# Minibinder variants against ThiS

The target was the bacterial thiamine biosynthesis protein ThiS.

Target sequence: MKVVVNDETVEIDDQMTVAGLLESLGFPEKGIAVAVRGERSDGKYDDWSVIPRSQWNIALNDGAKVEVVTAVQGG

Starting binder sequence: SEEEEKQEKLVEKYPDVMEEYDRAAEEVMKDFSPEQIKEAKEIERSFRKVFLEMFVEAVEESEKEGLEFAKYQIQFMKLLIDRIVRKSQ

Backbone model:
Amino acid sequence: MKVVVNDETVEIDDQMTVAGLLESLGFPEKGIAVAVRGERSDGKYDDWSVIPRSQWNIALNDGAKVEVVTAVQGG
Amino acid sequence: SEEEEKQEKLVEKYPDVMEEYDRAAEEVMKDFSPEQIKEAKEIERSFRKVFLEMFVEAVEESEKEGLEFAKYQIQFMKLLIDRIVRKSQ
Repeated sequence: MKVVVNDETVEIDDQMTVAGLLESLGFPEKGIAVAVRGERSDGKYDDWSVIPRSQWNIALNDGAKVEVVTAVQGG
Repeated sequence: SEEEEKQEKLVEKYPDVMEEYDRAAEEVMKDFSPEQIKEAKEIERSFRKVFLEMFVEAVEESEKEGLEFAKYQIQFMKLLIDRIVRKSQ
């Protein structure tokens, strides 16, 4: 299935979780925030949902949009 | 309910934290168009629920670290809203 992460389309396995996606893309485990919005079958979008770390084990849906922000600490 | 009770106690005990949260949300939205504000409020509404849950848990572990965690999360809220809303253009 396909998801869009920070404007980049990524092809992933159907069972990929938020945690798996972040790891595969090399995002750090700490100092990040994640929001997800699914595309509905009627062509409209769900509201953005902020996903807490405790829920990163949820599966992604085809066509989901994912925004990841990192702490400025990285420098 | 239990969730509402915990949240009410938290807001009552740390009113300055929620005031800072609301001010930060206003600040990030100050130059947004009406469409951008609508989207930003959707994000903020979702963030607030998660924020309160995490804040309660963090303060239960350590009041000092929980307050620092809250400040950090408020900055994440601003960054997340700004990133998402500006990309929607």

All structures and outcomes here were predicted by computation, and none was checked by experiment.

Trial 1. Glutamate was put in place of the binder's Met54, a helix 3 residue with no stable contact with the target. With this mutation, predicted affinity rose sharply, and the variant became the best design so far. Glu54 lay against target Pro52 and hydrogen-bonded to the backbone of target Arg53. Anchoring this loop probably outweighed the loss of binder Glu39's bonds to target Arg37 and Trp48, although contacts along helix 4 also shifted.

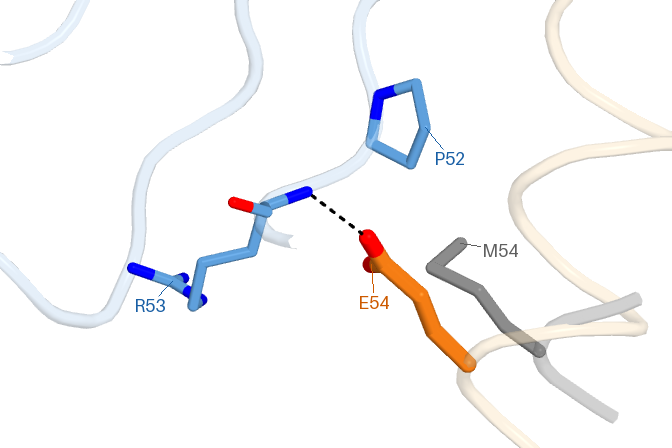
Glutamate (orange) in place of binder Met54 (gray), with target Pro52 and Arg53 (blue). The close-ups each come from a single predicted structure, whose polar contacts are dashed; some don't hold up in repeat predictions, and the text doesn't count them.

Trial 2. Alanine went in place of binder Ile43, which rested against target Trp48 from helix 3. The variant's predicted grip was looser than before, and the mutation was dropped. Ala43 only grazed target Val50, and binder Ser46, Phe76 and Leu80 also lost contacts. A methyl group was probably too short to reach the tryptophan ring.

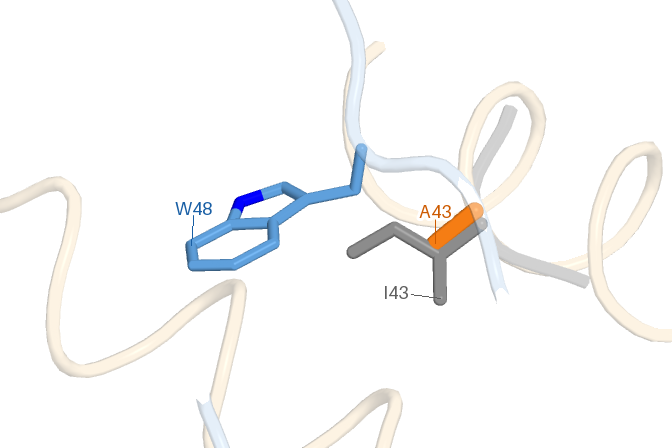
Alanine in place of binder Ile43, with target Trp48.

Trial 3. Tyrosine was tried in place of the binder's Val50, in helix 3, which touched the target's own Val50 and Pro52. Relative to the best design so far, this reduced predicted binding, so valine stayed. Tyr50 kept those partners and added target Ile51, but binder Ser46 no longer nestled against target Val50. The larger ring may have disturbed the fit of its neighbors.

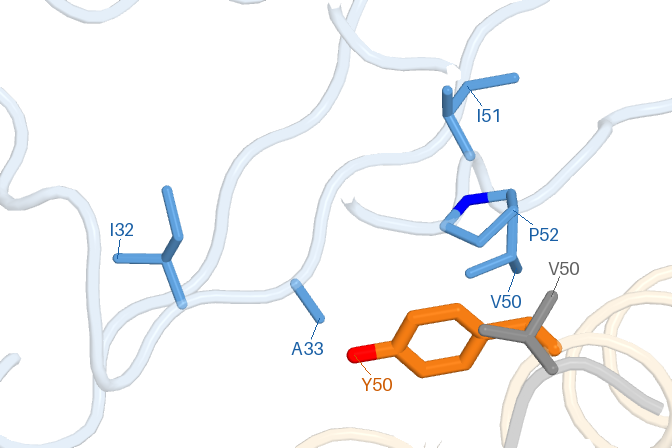
Tyrosine in place of binder Val50, with target Ile32, Ala33, Val50, Ile51 and Pro52.

Trial 4. Leucine was put in place of binder Gln73, a helix 4 residue that brushed target Ile32 and Ala33. When the binder carried it, computed affinity fell steeply, and it was not kept. Leu73 had no lasting target contact, and among other shifts, binder Phe76 parted from target Val69 and Thr70. Unseating Phe76 may have contributed, but the contacts did not fully explain so large a fall.

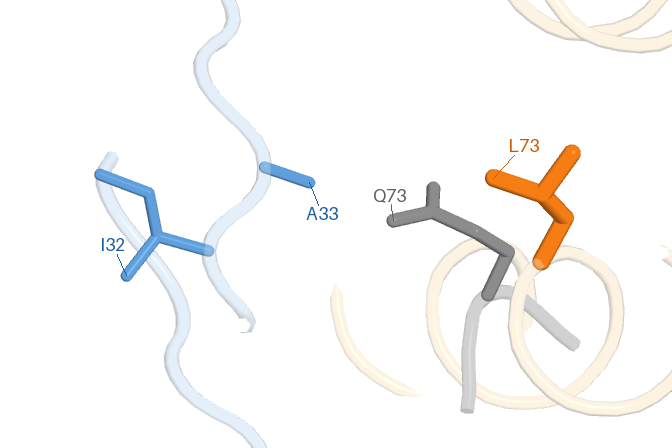
Leucine in place of binder Gln73, with target Ile32 and Ala33.

Trial 5. Tryptophan went in place of binder Leu80, in helix 4, which sat against the target's strand residues Ala35, Glu67 and Val69. The modelled grip was far looser than before, and leucine was retained. The variant could not be placed reliably on the target, so its contacts were unknown. The bulky indole plausibly had no room between the helix and the strands.

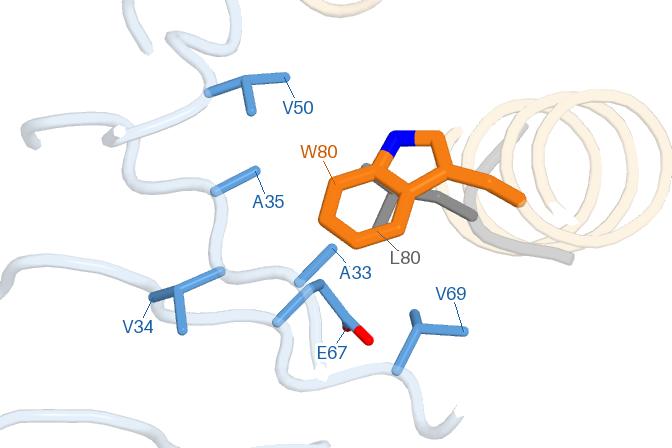
Tryptophan in place of binder Leu80, with target Ala33, Val34, Ala35, Val50, Glu67 and Val69.

Trial 6. Proline was tried in place of binder Arg83, which reached from helix 4 to form a salt bridge with target Glu67 and a hydrogen bond to the backbone of target Val68. The mutation greatly reduced predicted binding and was discarded. Pro83 held no persistent contact, and binder Phe76 lost touch with target Val69. Losing arginine's polar bonds probably hurt, and proline may also have distorted the helix.

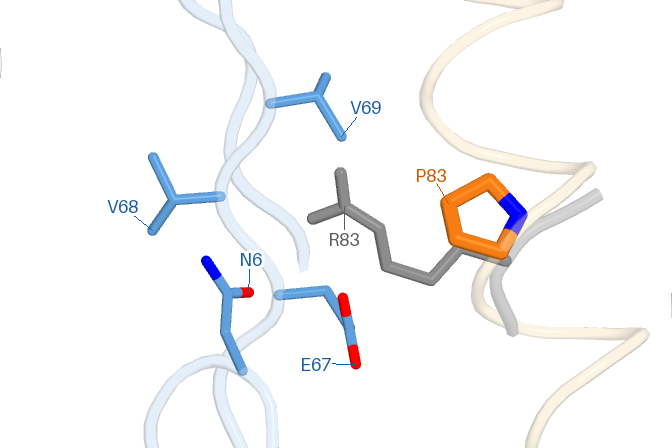
Proline in place of binder Arg83, with target Asn6, Glu67, Val68 and Val69.

Trial 7. Phenylalanine was put in place of binder Gln73, which lightly touched target Ile32 and Ala33. With this mutation, expected affinity held about steady, and glutamine stayed. Phe73 leaned on target Ala33, while binder Glu54 settled against target Arg53. Since phenylalanine was tolerated where leucine was not, loss of polarity alone seemed unlikely to explain the leucine result.

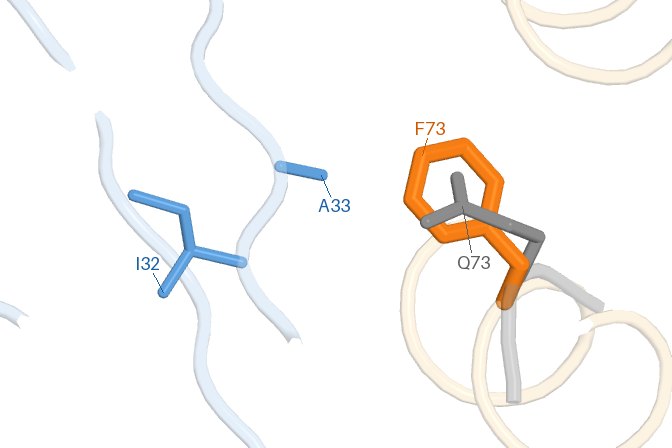
Phenylalanine in place of binder Gln73, with target Ile32 and Ala33.

Trial 8. Lysine went in place of binder Glu42, in helix 3, whose negative charge lay near that of target Asp47. The predicted grip was tighter than before, making this the best design so far. Lys42 formed a salt bridge with Asp47, and turning repulsion into attraction was the likely benefit. Elsewhere, binder Gln73 gained a hydrogen bond to the backbone of target Ile32, while binder Ile43 came away from target Trp48.

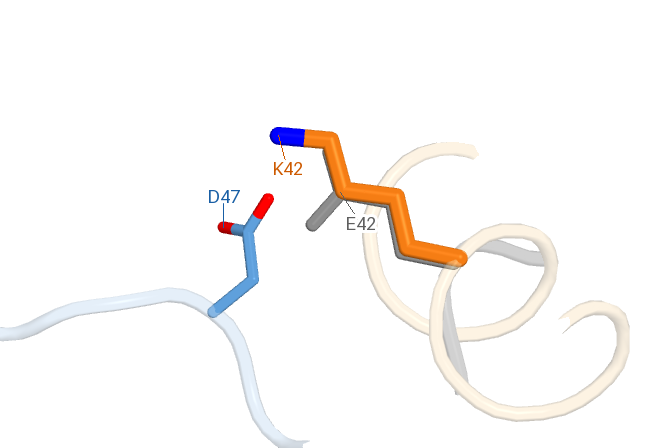
Lysine in place of binder Glu42, with target Asp47.

Trial 9. Isoleucine was tried in place of binder Leu79, a helix 4 residue lying against target Val69. This improved predicted binding over the best design so far and was carried forward with Glu54 and Lys42. Ile79 touched the same valine, and binder Leu80 lost its contact with target Glu67. The contacts did not explain the gain, though isoleucine's different branching may have fitted the valine better.

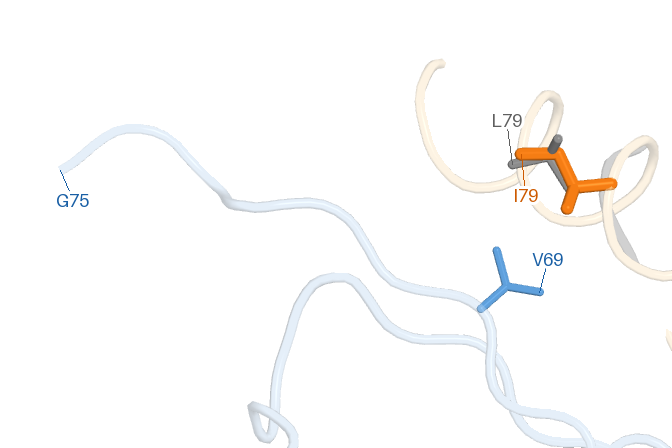
Isoleucine in place of binder Leu79, with target Val69 and Gly75.

Trial 10. Tyrosine was put in place of binder Ser46, in helix 3, which touched target Val50 and hydrogen-bonded to its backbone. When the binder carried tyrosine, computed affinity fell, so serine remained. Tyr46 lay against target Ser49 and Val50 without the hydrogen bond. The added surface apparently could not make up for a small hydroxyl side chain placed next to the backbone.

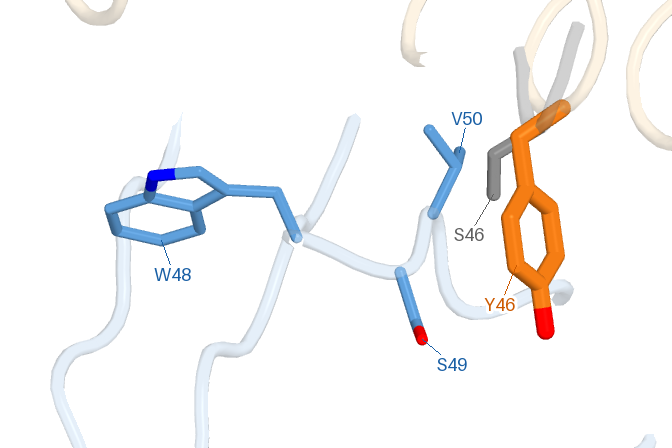
Tyrosine in place of binder Ser46, with target Trp48, Ser49 and Val50.

Trial 11. Histidine went in place of binder Arg83, the partner of target Glu67 and the Val68 backbone. The variant's predicted grip was much looser than before, and it was set aside. His83 hydrogen-bonded to Glu67 and touched target Val69, but the salt bridge and backbone bond were gone, and binder Glu53, Gln73 and Phe76 lost contacts too. Histidine, shorter and mostly neutral, probably could not span the same groups.

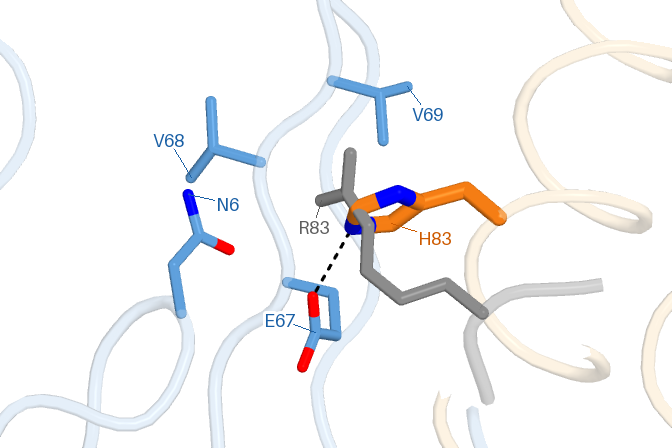
Histidine in place of binder Arg83, with target Asn6, Glu67, Val68 and Val69.

Trial 12. Aspartate was tried in place of binder Tyr72, a helix 4 residue without a regular partner on the target. It did essentially nothing to predicted binding and was not adopted. Asp72 found no partner either, which suggested that the position lay outside the working interface.

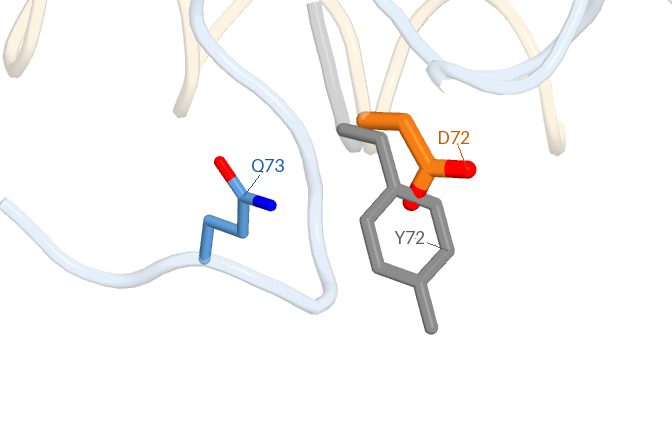
Aspartate in place of binder Tyr72, with the target's Gln73.

Trial 13. Leucine was put in place of binder Glu68, also in helix 4 and without sustained target contact. With this mutation, modelled affinity stayed about level, and the best design so far was unchanged. Leu68 did not engage the target, so its hydrophobic side chain presumably had nothing there to bury against.

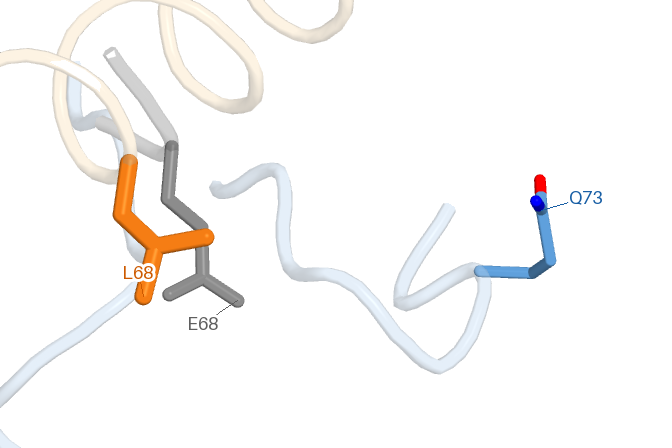
Leucine in place of binder Glu68, with the target's Gln73.

Trial 14. Tryptophan went in place of binder Arg83, which linked target Glu67 and the Val68 backbone. The computed grip was far looser than before, and the mutation was rejected. Trp83 touched Glu67 and hydrogen-bonded to it, but made neither the salt bridge nor the backbone bond, and binder Gln73 lost its bond to target Ile32. As with histidine, a rigid ring seemed a poor substitute for a long, flexible cation.

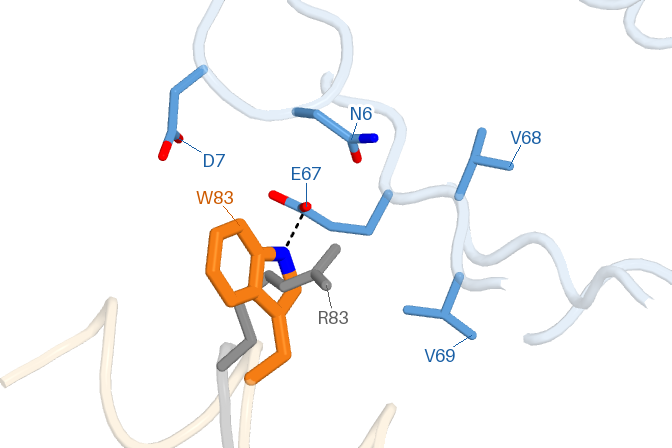
Tryptophan in place of binder Arg83, with target Asn6, Asp7, Glu67, Val68 and Val69.

Trial 15. Lysine was tried in place of binder Ile84, which met target Trp48 and Glu67 from helix 4. The effect on predicted binding was negligible, and isoleucine stayed. Lys84 kept those contacts and formed salt bridges with target Asp7 and Glu67, while binder Lys87 lost its bridges to the same residues. One lysine appeared simply to take over from the other.

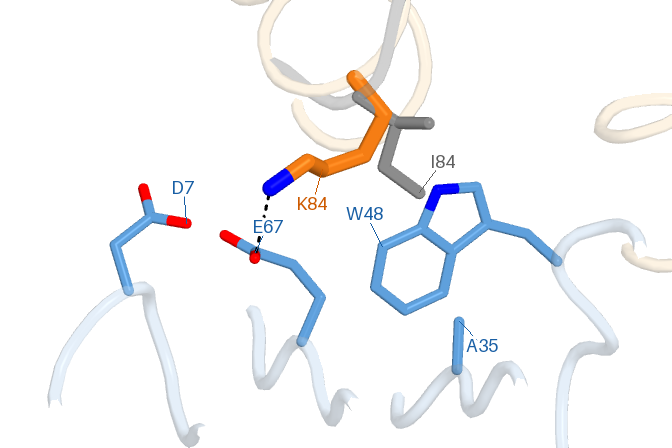
Lysine in place of binder Ile84, with target Asp7, Ala35, Trp48 and Glu67.

Trial 16. Leucine was put in place of binder Arg83, still bonded to target Glu67 and the Val68 backbone. When the binder carried leucine, predicted affinity fell, and arginine was kept. Leu83 made no durable target contact, so the missing polar bonds were the likely cost. The fall was smaller than with proline, histidine or tryptophan, perhaps because leucine suited the helix and brought no ring to accommodate.

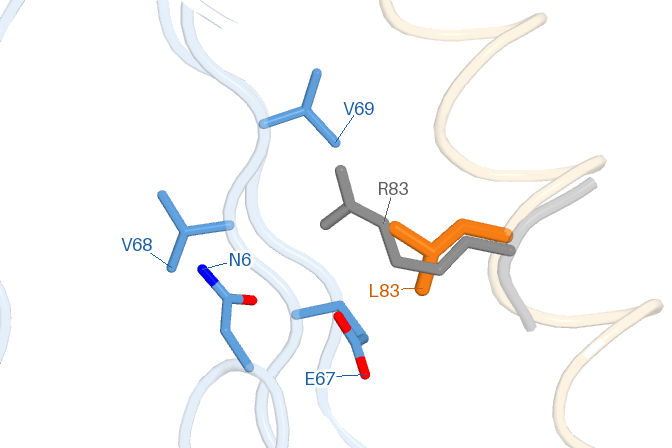
Leucine in place of binder Arg83, with target Asn6, Glu67, Val68 and Val69.

Trial 17. Asparagine went in place of binder Lys87, in helix 4, which formed salt bridges with target Asp7 and Glu67. The predicted grip was neither clearly tighter nor looser than before, and lysine remained. Asn87 only skimmed Asp7. The lost bridges apparently added little, possibly because they were exposed to solvent near the binder's end.

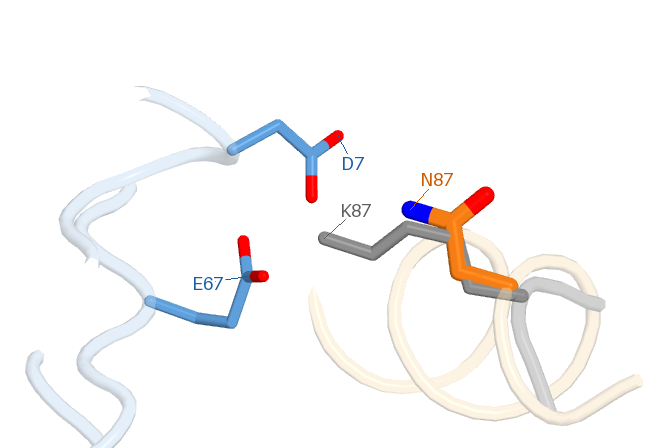
Asparagine in place of binder Lys87, with target Asp7 and Glu67.

The best design overall came from trial 9, with lysine in place of Glu42, glutamate in place of Met54 and isoleucine in place of Leu79. It was predicted to bind far better than the starting binder, and its interface was modelled with confidence.

Final binder sequence: SEEEEKQEKLVEKYPDVMEEYDRAAEEVMKDFSPEQIKEAKKIERSFRKVFLEEFVEAVEESEKEGLEFAKYQIQFMKILIDRIVRKSQ

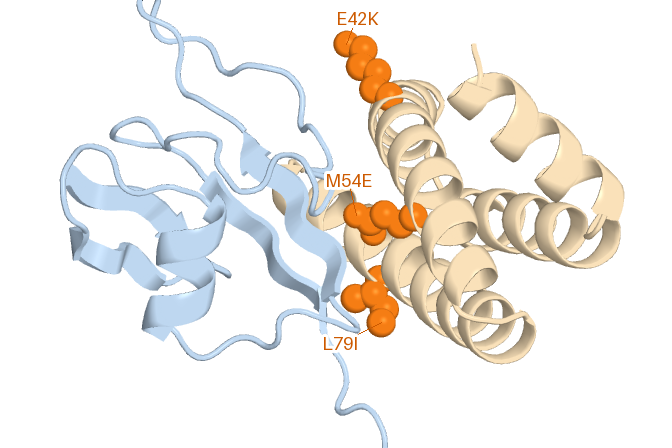
The final complex, with the target in pale blue, the binder in pale orange and the side chains that differ from the start as orange spheres.

On binder helix 3, the predictions favored side chains matched to the target loop from Asp47 to Ser54. These were a glutamate at 54 to bond with the target's Arg53 backbone, a positive charge at 42 facing target Asp47, a small hydrogen-bonding serine at 46 and a compact valine at 50. Isoleucine was preferred to alanine at 43, though this was tested only while it still touched target Trp48.

On helix 4, they favored hydrophobic side chains fitted to the target's strands, with isoleucine at 79 and leucine at 80 against target Val69. Binder Phe76 covered a broad patch nearby but was never varied. At 83, arginine surpassed every replacement tried, probably because it paired with target Glu67 while also reaching the target's Val68 backbone. Position 73 accepted glutamine or phenylalanine, and the mutations tried at 68, 72, 84 and 87 made little difference.

The predictions argued against large aromatic rings at binder positions 46, 50 and 80, leucine at 73, a negative charge at 42, and giving up the arginine at 83.